# Nanobody design against a Chloroflexota N-acetyltransferase

Target, an N-acetyltransferase from a Chloroflexota bacterium (possibly a single domain): MNDTPGEGPRIVDAPDAGRYEARLDGQLVGFSEYRLRQDRIIFVHTVVLPEFEGRGFGSRLAAGALDDARARGLSVVPRCPFIAAYIRGHPAYADLVSGSAGEGPAQPAVD

Starting nanobody, numbered sequentially along the chain: EVQLVESGGGVVQPGGSLRLSCVASRIDVEELVIAWYRQTPGNQRDWLATILTGGETHYADSVKGRFTVSRDNAKNTVYLQMNSLRPEDTALYYCRDLYYGYWGQGTLVTVSS

A model of the two together, with the target as the first chain:
């Protein structure tokens, strides 16, 4: 009998903290900080805690955050280098990006 | 942009203590997520400890109870207090900013009798 291997983290909005959080069995594994404006969301920093790196959780976090932004009718300003890079690798999200999107200075460790 | 400089490394006997410093410039350290790593020759860098912007800390099992990460915002510095040092702790120690991915240049710790 094959049990499902550990499921990926749940991506939840934490508006009081101004971030999307990735949680695995209740434990914080990463987050994507944002600043919300009237009709757009500005992603500022994305972190996968180092003990959880290399498991694809950063990509899950980016996808969940971008999917939620789309569902809310928000355009995206990816000042966060990780989110910017994720969008470049996943063009289905390119239509969310406002015209002033740019890459940040250095990219945090990914996945 | 963000620059990190480690210091405080040196030679120490087994059982001794050492405090490493990671001084940030061009950004307030309280707005960063800082992690400590170490590296021995021929190996990947091993994560040791992380301090989040709000002060929450996380430790690798191998150093839990012996190492403590802390932050002094007035000095724009993150510390790694290392107690009960062992020869296996001999390594080049790095701090890393997890928001932008910048590394310091490292500070060498040698634990030998």
């Amino acid at each position: 009998m094959n049990d499902t291997p550990g499921e990926g983290p749940r991506i939840v909005d934490a508006p009081d903290a101004g971030r999307y959080e990735a949680r695995l069995d209740g434990q914080l594994v990463g987050f994507s900080e944002y600043r919300l404006r009237q009709d757009r969301i500005i992603f500022v920093h994305t972190v996968v805690l180092p003990e959880f790196e290399g498991r694809g959780f950063g990509s899950r976090l980016a996808a969940g955050a971008l999917d939620d932004a789309r569902a809310r009718g928000l355009s995206v300003v990816p000042r966060c280098p990780f989110i910017a890079a994720y969008i470049r690798g996943h063009p289905a999200y390119a239509d969310l990006v406002s015209g002033s999107a740019g890459e940040g200075p250095a990219q945090p460790a990914v996945d | 942009e963000v620059q990190l400089v480690e210091s405080g490394g040196g030679v120490v006997q087994p059982g001794g203590s050492l405090r490493l410093s990671c001084v940030a410039s061009r950004i307030d350290v309280e707005e960063l997520v800082i992690a400590w790593y170490r590296q021995t020759p021929g190996n990947q860098r091993d994560w040791l400890a992380t301090i989040l912007t709000g002060g929450e800390t996380h430790y690798a099992d191998s150093v839990k109870g012996r190492f403590t990460v802390s932050r002094d915002n007035a000095k724009n510095t993150v510390y790694l207090q290392m107690n009960s040092l062992r020869p296996e702790d001999t390594a080049l120690y790095y701090c890393r900013d997890l928001y932008y991915g910048y590394w310091g240049q490292g500070t060498l710790v040698t634990v030998s009798s």

All structures and binding outcomes here are computed predictions, not measurements.

## 1. T50V

The first mutant replaces binder T50, a CDR2 residue that grazes target P50, with valine. It ranks lower than the starting design, which remains the current lead. V50 brushes target L49 instead, and binder Y99 loses its packing against target F31. Trading a hydroxyl for a methyl group adds no real hydrophobic contact and may shift how the nanobody sits.

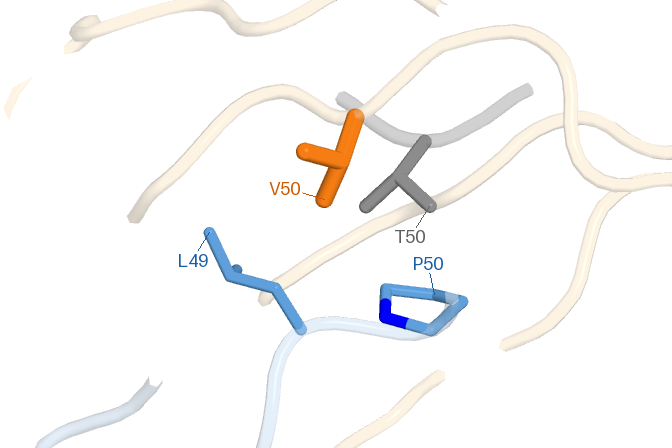
T50V near target L49 and P50, with the old side chain in gray, the new one in orange and target residues in blue. Here and below, any dashes link polar atoms that lie close in one sampled model; the discussion ignores those that don't recur across predictions.

## 2. L98W

Binder L98, in CDR3, lies against target V47 and P50. With tryptophan here, the nanobody is predicted to bind much more weakly. No reliable pose emerges, possibly because the large, rigid indole cannot fit the hydrophobic patch that leucine covers.

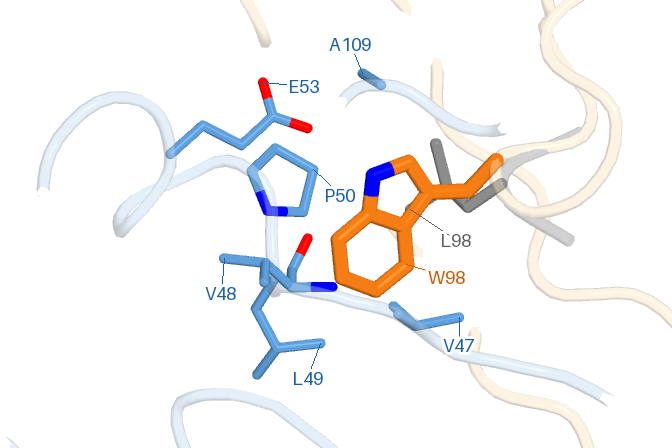
L98W overlaid on the earlier pose, near target V47, P50 and E53.

## 3. R96L, Y99R and Y100E

All three changes are in CDR3. Binder R96 only skims target E53, Y99 rests on target F31, H45 and V47 and hydrogen-bonds to E33, and Y100 lies against H45.

Predicted binding is improved, and this mutant becomes the current lead. L96 makes no consistent contact, R99 packs against target E33 and H45 and forms a salt bridge with E33, and E100 hydrogen-bonds to H45. Charge pairing with E33 plausibly outweighs the lost aromatic packing, although no change can be credited individually.

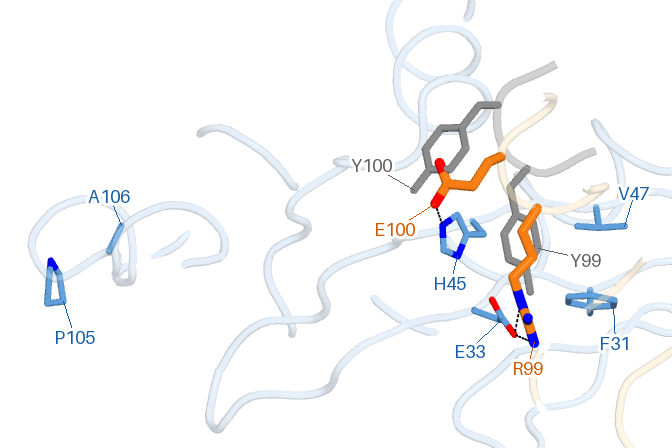
Y99R and Y100E near target F31, E33, H45 and V47.

## 4. H58Y, R99E and E100D

In the current lead, binder H58 (CDR2) contacts target L49 and hydrogen-bonds to E51. R99 pairs with target E33, and E100 hydrogen-bonds to H45.

The mutant ranks far lower and docks differently. Y58 now lies against target I87, A94 and V97. E99 contacts I42 and forms salt bridges with R35 and R79, while D100 pairs with R37. Repulsion from target E33 may drive the acidic loop toward these arginines, and the new salt bridges do not make up for leaving the original site.

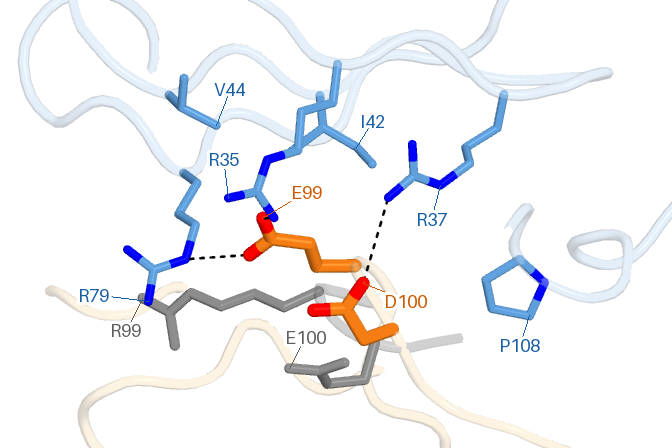
R99E and E100D near target R35, R37, I42 and R79, with the old binder overlaid on the new pose.

## 5. A35V

Binder A35, in CDR1, sits at the edge of contact with target P50. Valine sharply reduces predicted binding and leaves the complex without a dependable pose. Its branched side chain may crowd the neighboring binder residues that receive P50.

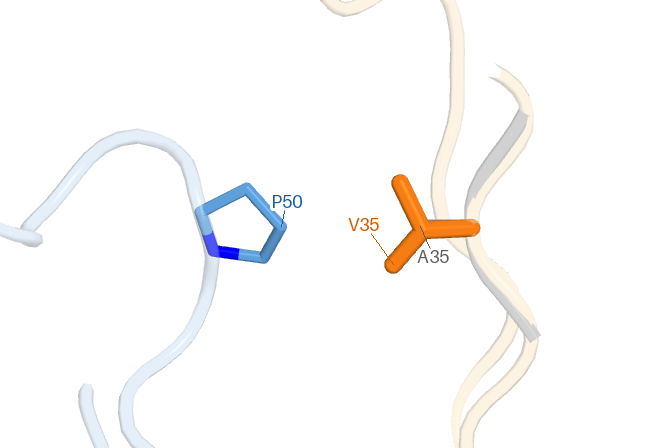
A35V overlaid on the earlier pose, beside target P50.

## 6. L52M

This change puts methionine at CDR2 position 52, where leucine leans on target L49. The mutant is predicted to bind far more weakly, and its placement is uncertain. Both side chains are hydrophobic, so the compact, branched shape of leucine may be what suits L49.

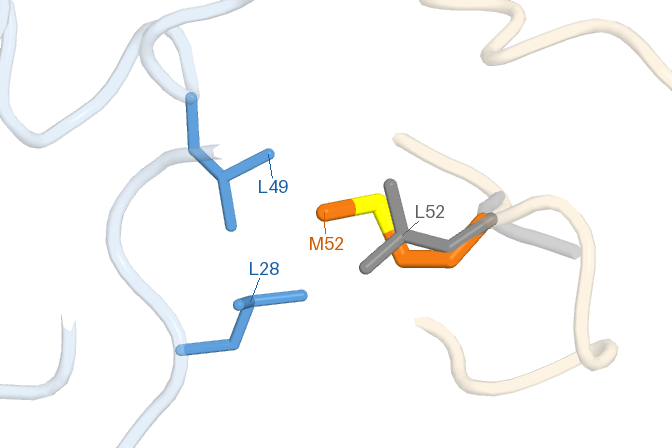
L52M overlaid on the earlier pose, near target L28 and L49.

## 7. R99N

Here asparagine alone replaces binder R99, which packs against target H45 and forms the salt bridge with E33. Predicted binding is greatly reduced, with no well-defined pose. Being short and neutral, asparagine probably supplies neither the reach nor the charge that arginine offers E33.

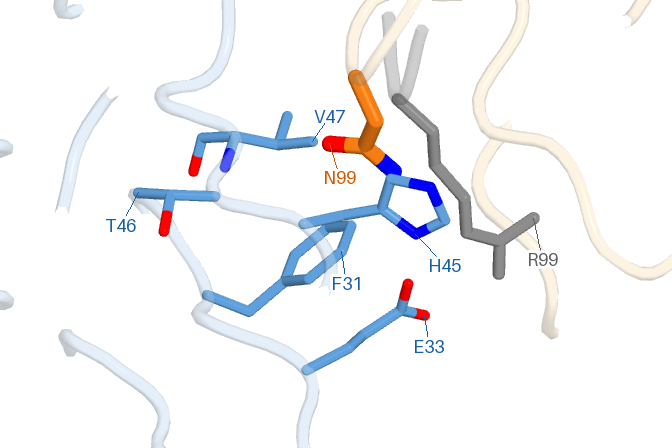
R99N overlaid on the earlier pose, near target F31, E33 and H45.

## 8. V33I, T50I and T53L

These changes enlarge three binder residues in marginal contact with the target: V33 (CDR1) with F31, T50 with P50 and T53 (CDR2) with R19. The combination ranks far below the current lead and cannot be placed reliably. T50I resembles the unfavorable T50V in removing a hydroxyl, but any of the three could be responsible.

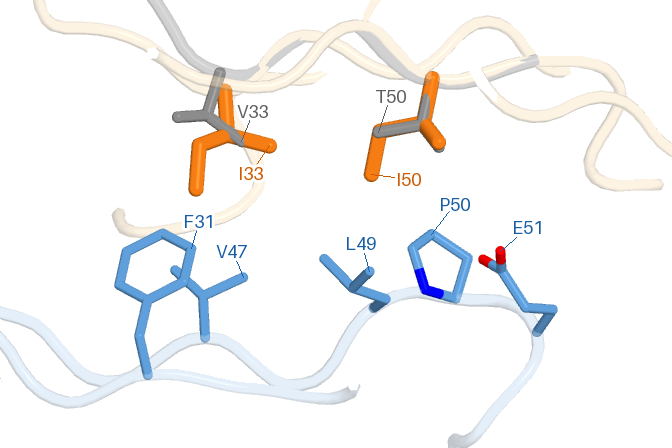
T50I and V33I overlaid on the earlier pose, near target F31, L49 and P50.

## 9. L98V, R99H and E100H

This mutant alters three consecutive CDR3 residues, which contact target V47 and P50, E33, and H45, respectively. It is predicted to bind much more weakly, and no trustworthy pose is found. Valine may fall short of the hydrophobic patch, and a mostly neutral histidine is a poor substitute for arginine opposite E33, though the effects are not separated.

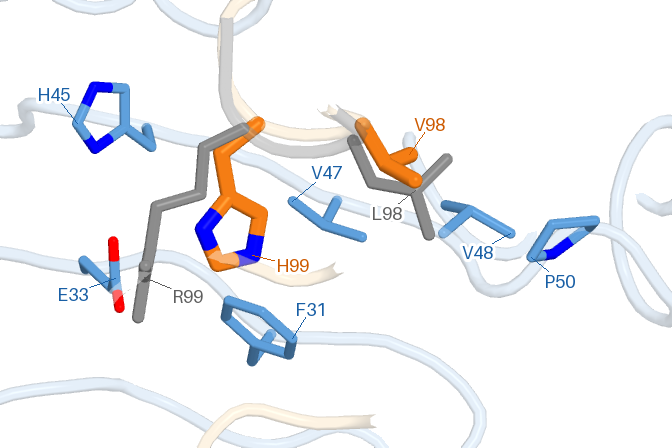
R99H and L98V overlaid on the earlier pose, near target E33, H45, V47 and P50.

## 10. T53R, L98W and R99N

Binder T53 lies just within reach of target R19, L98 covers V47 and P50, and R99 pairs with E33. Changing all three lowers the rank drastically and leaves the pose unresolved. L98W and R99N are each highly unfavorable alone, so little can be inferred about T53R, even though it brings a positive charge near target R19.

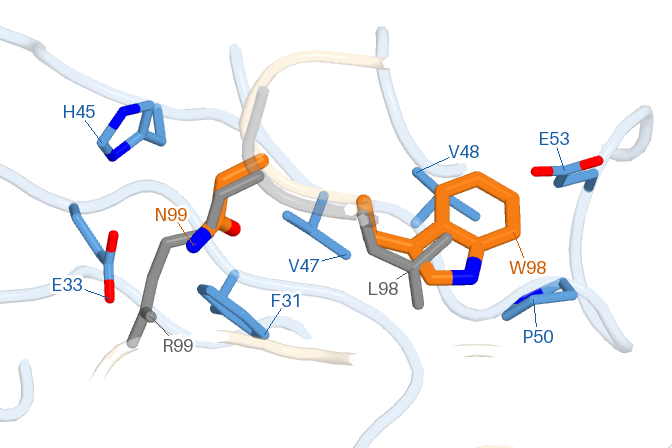
L98W and R99N overlaid on the earlier pose, near target E33, H45, V47 and P50.

## 11. V33A

Alanine shortens binder V33, which makes only glancing contact with target F31. Predicted binding falls steeply, and the nanobody has no settled position. So light a contact does not explain the loss; valine may instead support the neighboring binder loops.

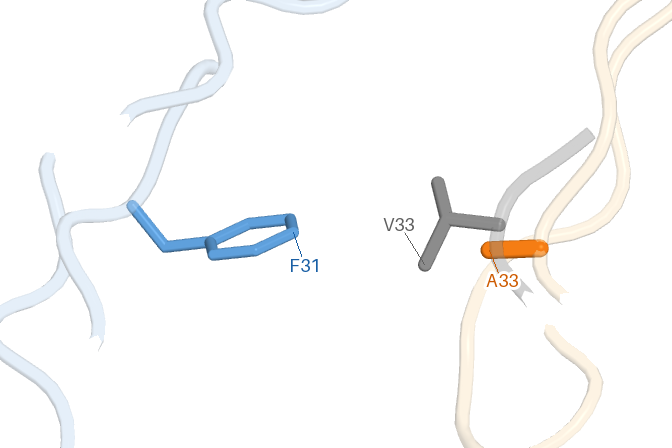
V33A overlaid on the earlier pose, beside target F31.

## 12. L52M, T53S and L98F

In the current lead, binder L52 meets target L49, T53 grazes R19, and L98 rests on V47 and P50. The triple mutant ranks much lower and yields no credible pose. L52M could account for this by itself, leaving the effects of the smaller S53 and the aromatic F98 unknown.

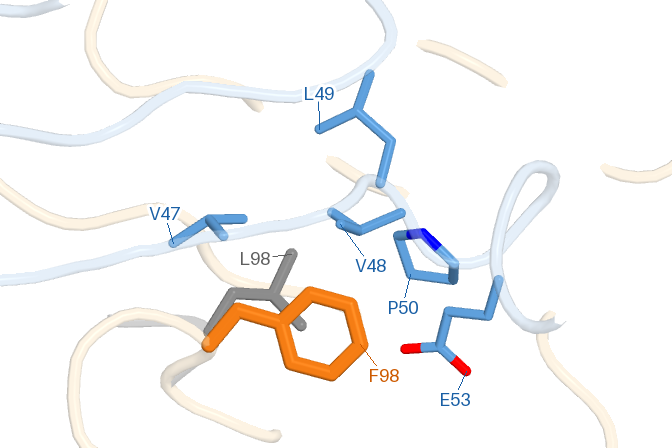
L98F overlaid on the earlier pose, near target V47, L49 and P50.

## 13. E100T

Threonine replaces binder E100, which hydrogen-bonds to target H45. The mutant is predicted to bind more tightly and becomes the current lead. T100 has no persistent target contact in this model, so direct contacts do not explain the gain. Removing a negative charge near target E33 and its partner, binder R99, may be worth more than the hydrogen bond.

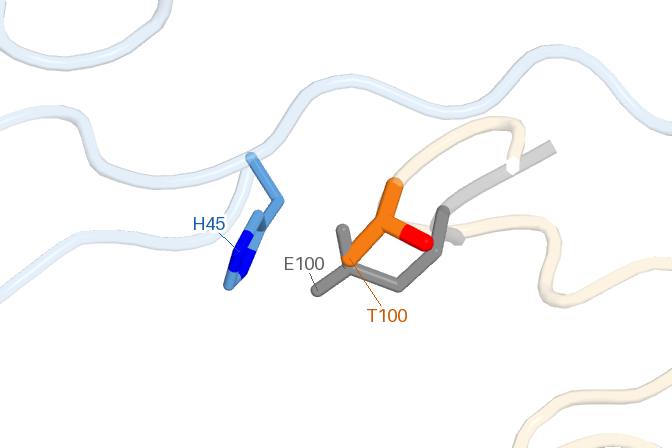
E100T beside target H45.

## 14. L96R

Binder L96 has no stable contact with the target, and this change restores the starting arginine. The mutant ranks higher and is carried forward as the current lead. R96 now forms a salt bridge with target E53, which it only skimmed at the start, and binder framework residue Y37 gains packing against target P50.

The long, positive side chain appears to suit this acidic loop. The result also suggests that mutant 3 improved through its changes at positions 99 and 100, despite R96L.

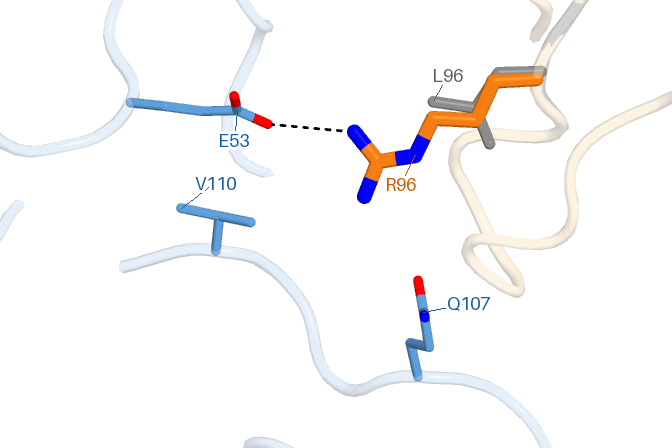
L96R near target E53, Q107 and V110.

## 15. V33W, L98I and R99H

Binder V33 borders target F31, L98 packs against V47 and P50, and R99 bridges to E33. With all three replaced, predicted binding is severely reduced and the pose is indeterminate. Loss of the arginine is a likely contributor, as with R99N, but the bulk of W33 or the different branching of I98 could also matter.

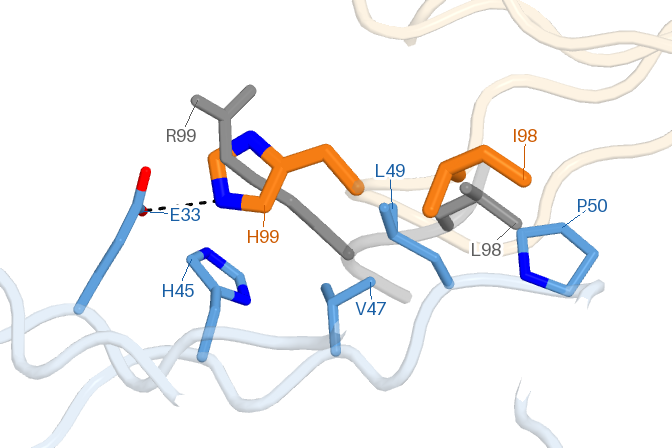
R99H and L98I near target E33, H45, V47 and P50.

## 16. H58I

Binder H58 both packs against target E51 and hydrogen-bonds to it. The isoleucine mutant is predicted to bind far more weakly than the current lead. I58 makes only faint contact with target L49 and E51, and binder L52 loses its packing on L49. An aliphatic side chain cannot hydrogen-bond to the carboxylate, and this loss seems to loosen the adjacent CDR2 contact.

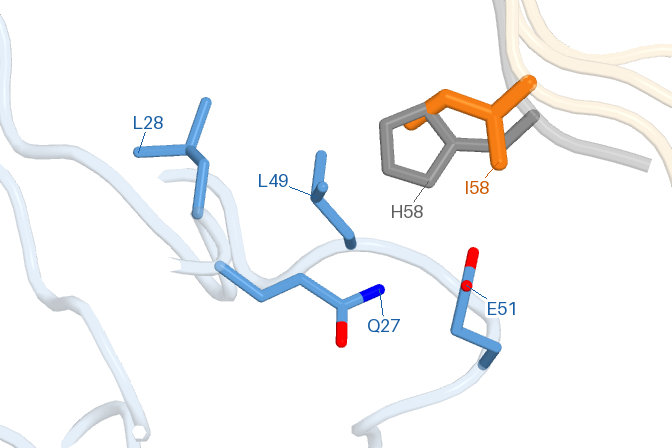
H58I near target Q27, L28, L49 and E51.

## 17. H58F, R96K and L98Y

These changes affect the binder's hydrogen bond to target E51, its salt bridge with E53, and its packing on V47 and P50, respectively. The mutant ranks far lower, with no convincing pose. Phenylalanine lacks histidine's hydrogen-bonding groups, and tyrosine may crowd position 98 as tryptophan appears to. Lysine keeps the positive charge, but its own effect is not isolated.

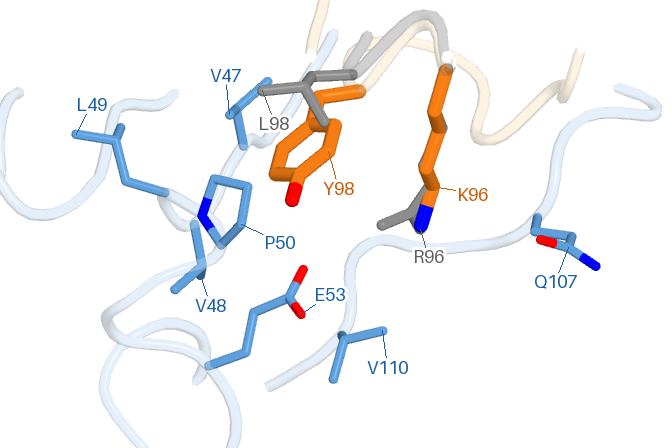
L98Y and R96K overlaid on the earlier pose, near target V47, P50 and E53.

## What the target favors

The best design overall is mutant 14: EVQLVESGGGVVQPGGSLRLSCVASRIDVEELVIAWYRQTPGNQRDWLATILTGGETHYADSVKGRFTVSRDNAKNTVYLQMNSLRPEDTALYYCRDLRTGYWGQGTLVTVSS

It differs from the start only by Y99R and Y100T, yet ranks far higher and has a confidently predicted interface.

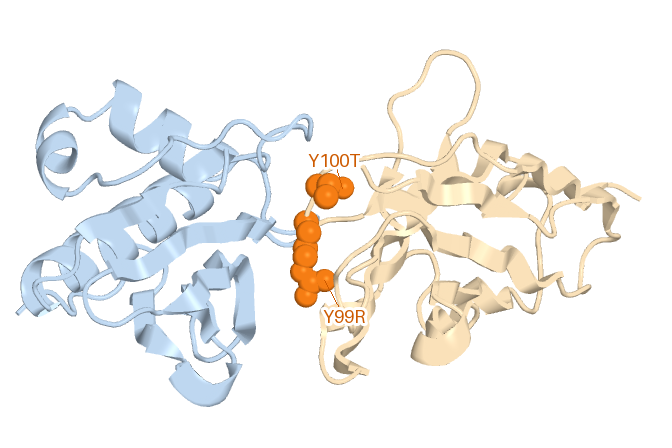
The final complex, with the target in pale blue, the binder in pale orange and the side chains that differ from the start as orange spheres.

The predictions favor a binder that covers a small hydrophobic patch and complements the glutamates around it. Binder L98 packs on target V47 and P50, framework residues Y37 and W47 also meet P50, and L52 covers L49. Around this patch, R99 pairs with target E33 while resting on H45, R96 pairs with E53, and H58 hydrogen-bonds to E51. At the margins, binder T53 hydrogen-bonds to target R19, the T100 backbone bonds to that of Q107, and binder E1 and Y102 contact the loop at P105.

The preferred side chains are therefore arginine at binder positions 96 and 99, histidine at 58, leucine at 52 and 98, and small, neutral threonine over glutamate at 100. Every replacement of L98 ranks far lower, although only tryptophan is tested alone. The predictions argue against removing the positive charge at 99, placing a nonpolar residue at 58, or assuming that lightly contacting positions are free to vary, since even V33A, A35V and T50V reduce predicted binding.